Fitting a minibinder to a DUF7352 domain

A methionine sits beside a proline in a loop of our target, a DUF7352 domain-containing protein. Its flexible, nonpolar side chain lies where a helix and several strands of a 90-residue minibinder meet the target.

Target sequence: MSKILKHYIMPSADVQHIEVPIGSQLISVIEQRDCIVVYALVDDPDREKEKVPVMCVGTGWDIKVPDDHYILRLIGTVKVGELVWHVLELQDINELPF

Starting binder: SYKYYVAIGGENRYFYLDEMDKWYRPNPKEGFGAESSFEEFLKEKSESEKVSIREVTKEELLDFVEKEKEKQSDEGKSIFKIVLKTIEML

Structure prediction before any mutation:
Amino acid sequence: MSKILKHYIMPSADVQHIEVPIGSQLISVIEQRDCIVVYALVDDPDREKEKVPVMCVGTGWDIKVPDDHYILRLIGTVKVGELVWHVLELQDINELPF
Amino acid sequence: SYKYYVAIGGENRYFYLDEMDKWYRPNPKEGFGAESSFEEFLKEKSESEKVSIREVTKEELLDFVEKEKEKQSDEGKSIFKIVLKTIEML
């Protein structure tokens, strides 16, 4: 049975991790109570968790993706505080799914 | 229960959130930096810097981060408001 669950992230351009059951998808980003909130679609809440790398960058910032990662996709864009934040999902080249 | 730590090494200030298994560092240019997991931080910093680490309550952590916010530029302060609110919501 699938669920949508909430995850807070920090306003940091450095790599952060969202801990979700393996196979979960990060599907949206909103502002909630001056926080940056990422929602995940979780197919199986009982499955072993993985750490999904993300970056949270303000408009106009330099984006410094680590050499062992690449930008997989944009999860969403949200205004929180005085900045517009873009939340990017990364892929760790050492943890490719195939 | 979740644990919280602060660390001081020279002019560097760090804090740890158990919910995220991550150390963080104020960063005037990037607003706010993410470091590493608890164990990686201890290994890297105890060997390269002489950092003082202590366990704190969540209230003490919020005070620590608030003091770091007051050192920031106006833009940095707005970023730190998000940081503080996020800690409160965890």

All structures and binding outcomes here come from a model, and none has been measured. Each candidate is made from, and compared with, the best design so far, called the reference. Mutations are always in the binder.

I82N, in the third helix, sends computed binding down sharply. Isoleucine rests against the target's P11, V80 and W85, while asparagine keeps only P11. A polar amide probably suits this hydrophobic patch poorly.

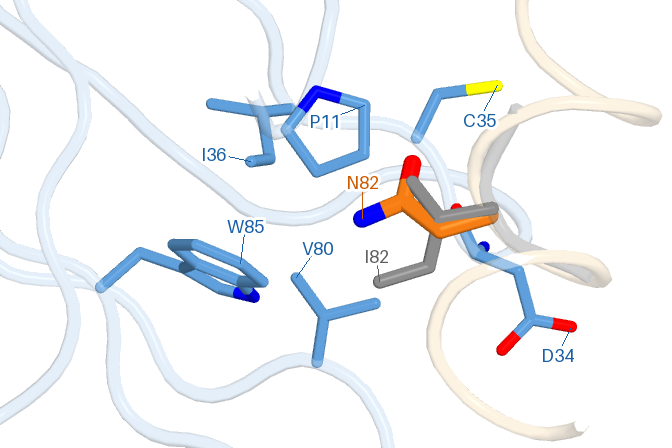
I82N near target P11, V80 and W85, with the old side chain gray, the new one orange and target residues blue. The close-ups each come from a single predicted structure, whose polar contacts are dashed; some don't hold up in repeat predictions, and the text doesn't count them.

With M89E, predicted affinity is about the same. Glutamate keeps this helix position's contacts with target Y8, R33 and C35, adding a hydrogen bond to Y8 and a salt bridge to R33. The cost of drawing a charge out of water may cancel those gains.

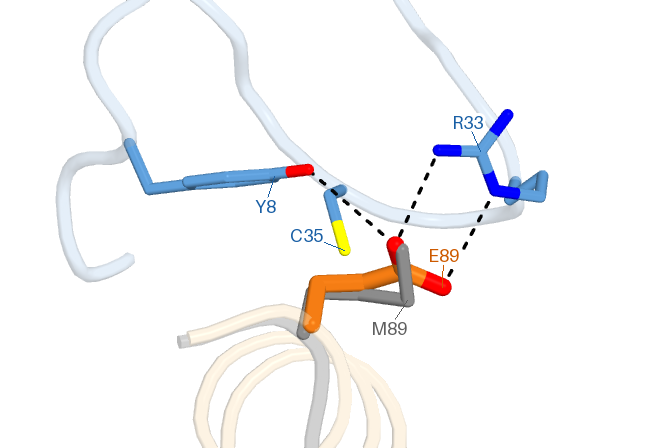
M89E beside target Y8, R33 and C35.

D21E, in the third strand, leaves predicted binding essentially unchanged. Either acid pairs with the target's K51, so the extra length seems to add nothing. The starting design remains the reference.

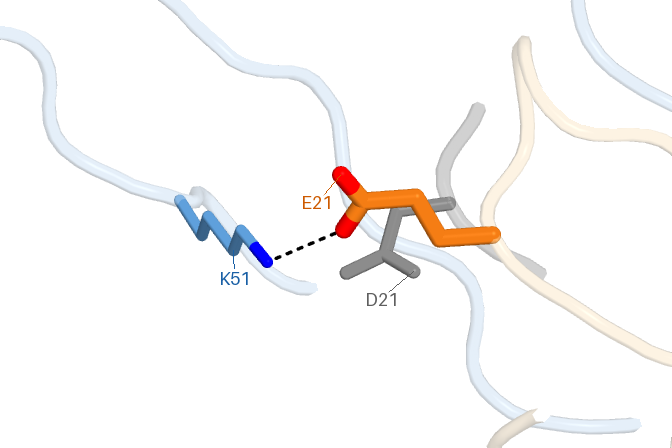
D21E with target K51.

The candidate combining E11D, K43S, E75Y and I82M is inferior by the score. Methionine keeps the isoleucine's partners and adds target I36, the tyrosine meets target L83, and the other two positions make no lasting contact. Meanwhile, binder M20 and F32 lose target M10. No one mutation can be blamed.

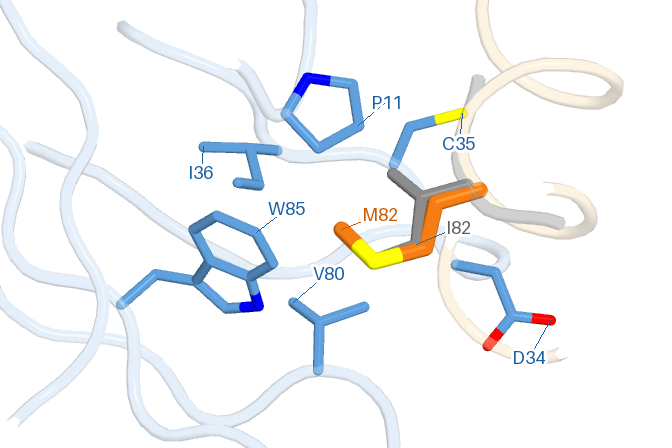
I82M among target P11, I36, V80 and W85.

L90E is expected to reduce affinity. The binder's terminal leucine lies against target Y8, which glutamate only grazes, and binder F32 also loses target M10. The tyrosine ring seems to prefer a nonpolar neighbor here.

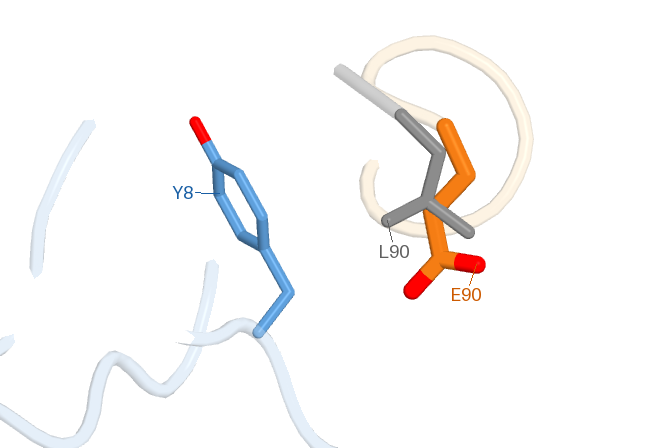
L90E next to target Y8.

Predicted affinity is lower for L17F, D21E, F32W and K85E together. The new phenylalanine reaches target M10, but tryptophan loses position 32's hold on target M10 and S12, and the salt bridge to target K51 disappears. Glutamate at 85 also sits near the target's D34, where like charges may repel.

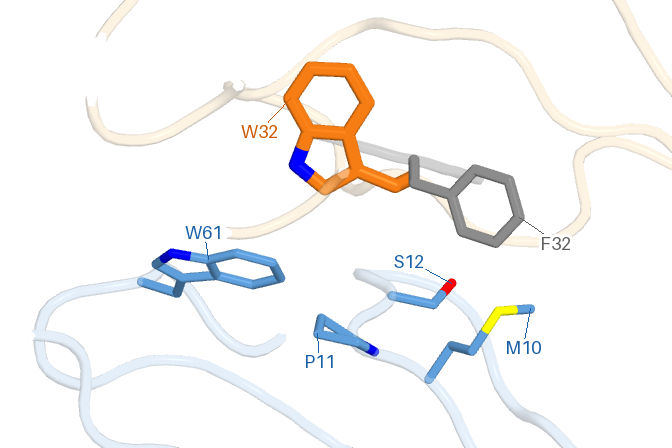
F32W near target M10, P11 and S12.

With F32M, I79Q, K85Q and L90E, predicted binding is greatly reduced. Position 32 keeps its backbone hydrogen bond to target S12 but leaves M10, and position 90 leaves target Y8. Glutamine at 79 bonds to the backbone of target P11 while losing L83, and glutamine at 85 trades target R33 for D34. Lost nonpolar packing is a plausible shared cause.

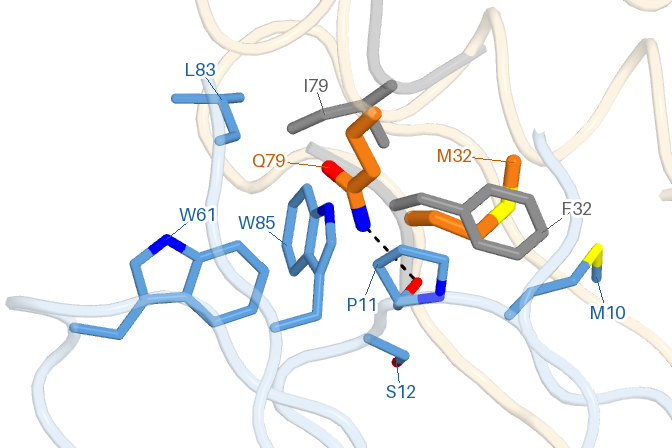
I79Q and F32M around target M10, P11, W61 and W85.

Y24N, K85S, T86I and L90A make a candidate that is far inferior by the score. The original residues cover the target's Y8, M10, R33 and C35. The mutated binder cannot be placed reliably, so there are no new contacts to explain the drop.

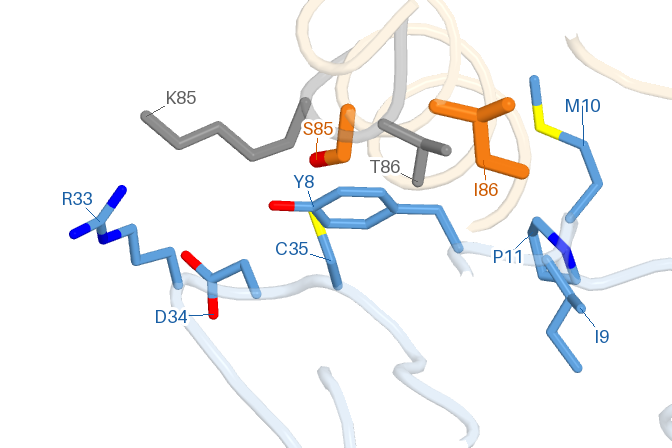
T86I and K85S, laid onto the reference pose, near target Y8, M10, R33 and C35.

Computed binding goes down with M20I, D21E, F32L and T86F. Phenylalanine at 86 adds target I9 to the threonine's Y8 and M10. However, position 20 leaves the interface, the salt bridge to target K51 fades, and position 32 loses target S12. Binder L90 also comes off target Y8, perhaps displaced by the larger ring.

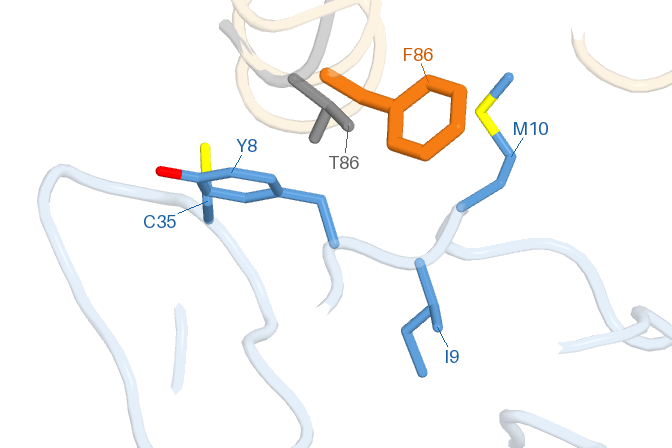
T86F beside target Y8, I9 and M10.

For I82E, predicted affinity is much lower. Glutamate still touches target V80 and W85, even forming a hydrogen bond to the tryptophan, but loses P11. Taken with the asparagine result, this suggests that the patch needs a hydrophobic partner.

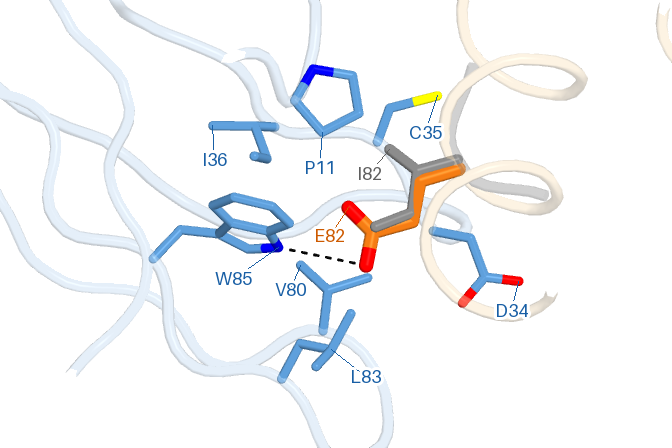
I82E among target P11, V80 and W85.

Combining M20K, K22N, A34L and V83I is expected to reduce affinity greatly. The binder shifts on its target. Position 34 exchanges backbone hydrogen bonds to target S12 and D14 for contact with P66, position 20 leaves target Y8 and M10, and position 83 loses target P11. Asparagine at 22 bonds to the backbone of target H17, apparently too little to compensate.

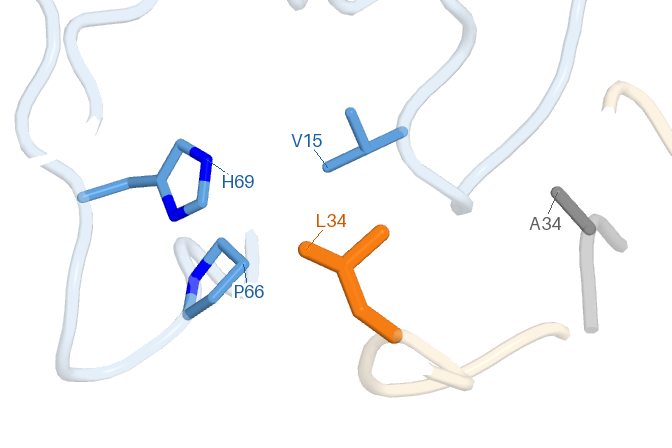
A34L near target V15, P66 and H69, with the old binder laid onto the new pose.

With K22Q, computed binding goes up. Lysine in this third-strand position only brushes target V15 and H17, whereas glutamine makes a hydrogen bond to the H17 backbone. Its neutral amide may suit that strand better, even though binder M20 loses target M10. This candidate becomes the reference.

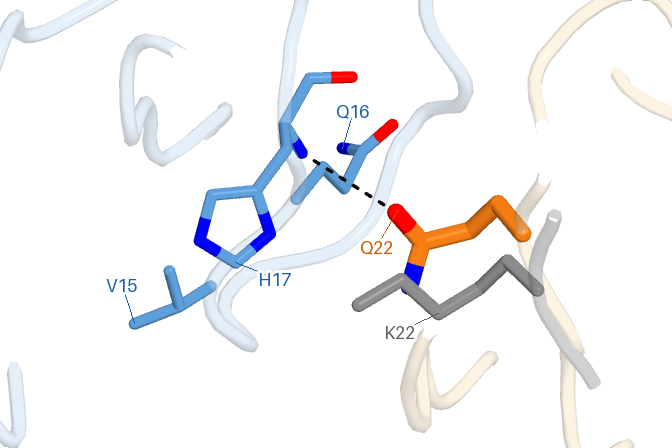
K22Q alongside target V15, Q16 and H17.

Adding Y24F, P26M, I79V and M89E gives higher predicted affinity. Phenylalanine stays on target M10, position 26 has no stable contact, and the smaller valine keeps target P11 and W61 while releasing L83 and W85. Glutamate pairs with target R33, though that mutation alone made little difference earlier. Elsewhere, binder F15 reaches target M10, binder F32 reaches target P11, and binder R25 forms a salt bridge with target D14. The credit cannot be divided, and all four mutations enter the reference.

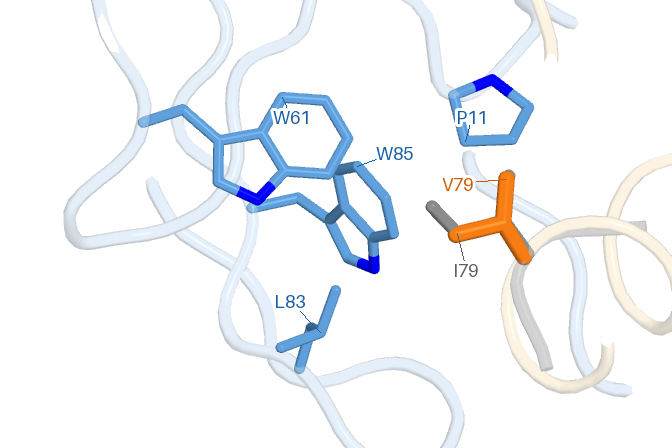
I79V near target P11, W61, L83 and W85.

S37D, G76H, T86F and E89Q bring computed binding down steeply. Aspartate gains a salt bridge to target K51, histidine finds no steady partner, and phenylalanine adds target C35. Position 89 keeps only a bond to the backbone of target R33, and binder K85 loses target R33 and C35. The bulky ring may again be unsettling its neighbors.

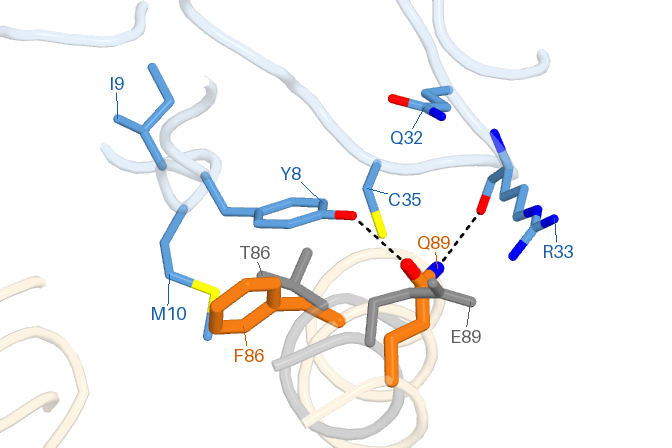
T86F and E89Q beside target Y8, M10, R33 and C35.

Q22H is about level by the score. In the current reference, glutamine only skims target V15, Q16 and H17. Histidine lies against the latter two and restores the backbone hydrogen bond, but binder D21 now approaches the like-charged target E19, possibly offsetting the gain. Glutamine stays.

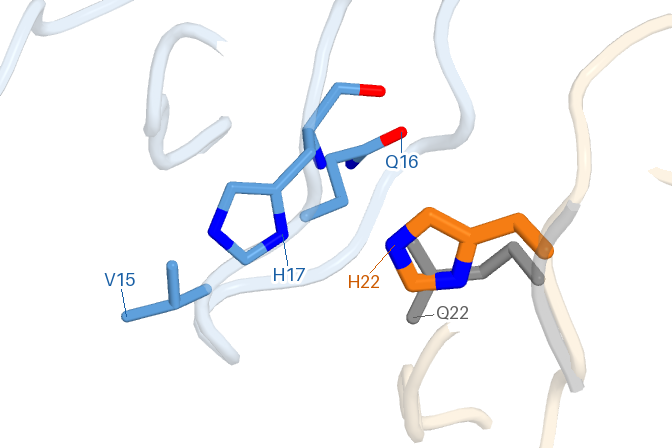
Q22H alongside target V15, Q16 and H17.

Predicted binding hardly moves with P28K, S78E, V79I and E89Q. Neither new charge holds a contact, isoleucine regains target W85, and glutamine replaces the salt bridge to target R33 with a hydrogen bond. None of these mutations is kept.

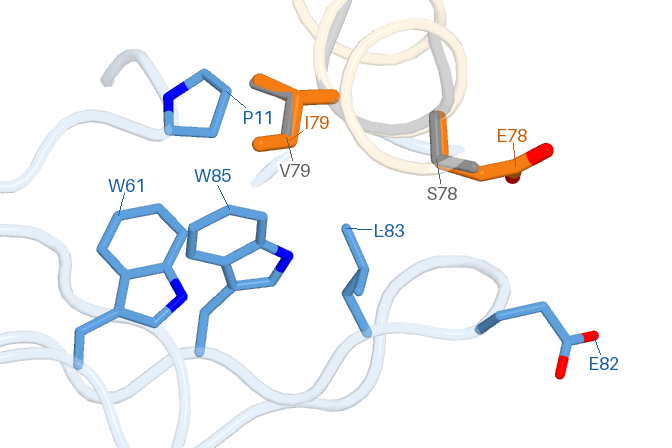
V79I and S78E near target P11, W61, E82 and W85.

V79R leaves predicted affinity roughly where it was. Arginine keeps target P11 and W61, adds W85 and bonds to the P11 backbone, while binder I82 loses target I36. Its long carbon stem can probably stand in for a nonpolar side chain. The reference is retained.

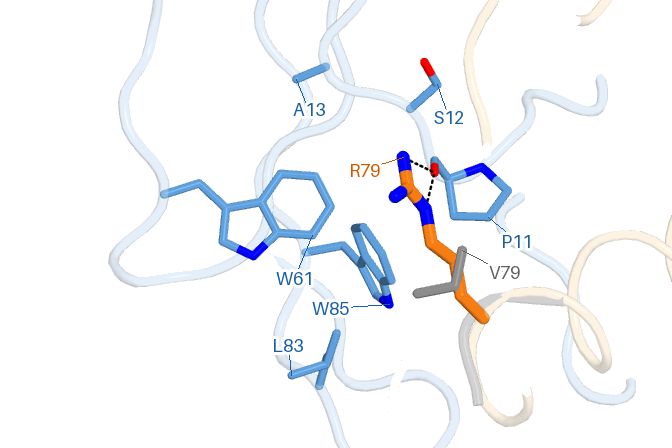
V79R among target P11, W61 and W85.

The best design overall carries K22Q, Y24F, P26M, I79V and M89E. Its predicted binding is much improved over the start, and its interface is modelled with confidence.

Final binder: SYKYYVAIGGENRYFYLDEMDQWFRMNPKEGFGAESSFEEFLKEKSESEKVSIREVTKEELLDFVEKEKEKQSDEGKSVFKIVLKTIEEL

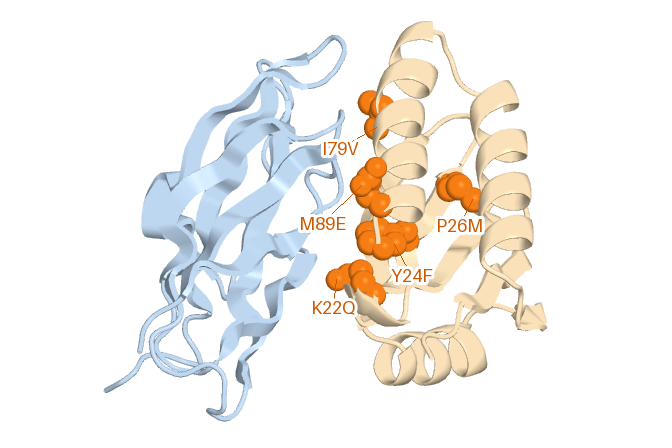
The final complex, with the target pale blue, the binder pale orange and side chains that differ from the start as orange spheres.

The predictions favor nonpolar cover for the target's M10 and P11, supplied by binder F15, F24 and F32 from the strands and V79, I82, V83 and T86 from the helix. The clearest preferences are for hydrophobic side chains at binder position 82, facing target P11, V80 and W85, and at position 90, facing target Y8. Binder position 79 is more forgiving and accepts arginine as readily as valine.

Around that core, the favored design has glutamine at 22 near target H17 and backbone hydrogen bonds from binder A34 to target S12 and D14. Binder D21, R25 and E89 pair with target K51, D14 and R33, respectively, although an added salt bridge need not raise predicted affinity. The predictions argue against polar or acidic residues at binder position 82 and an acid at 90. More tentatively, since these mutations appear only in groups, they disfavor a bulky ring at 86, an acid at 85 beside target D34, and replacing the binder's F32 or A34.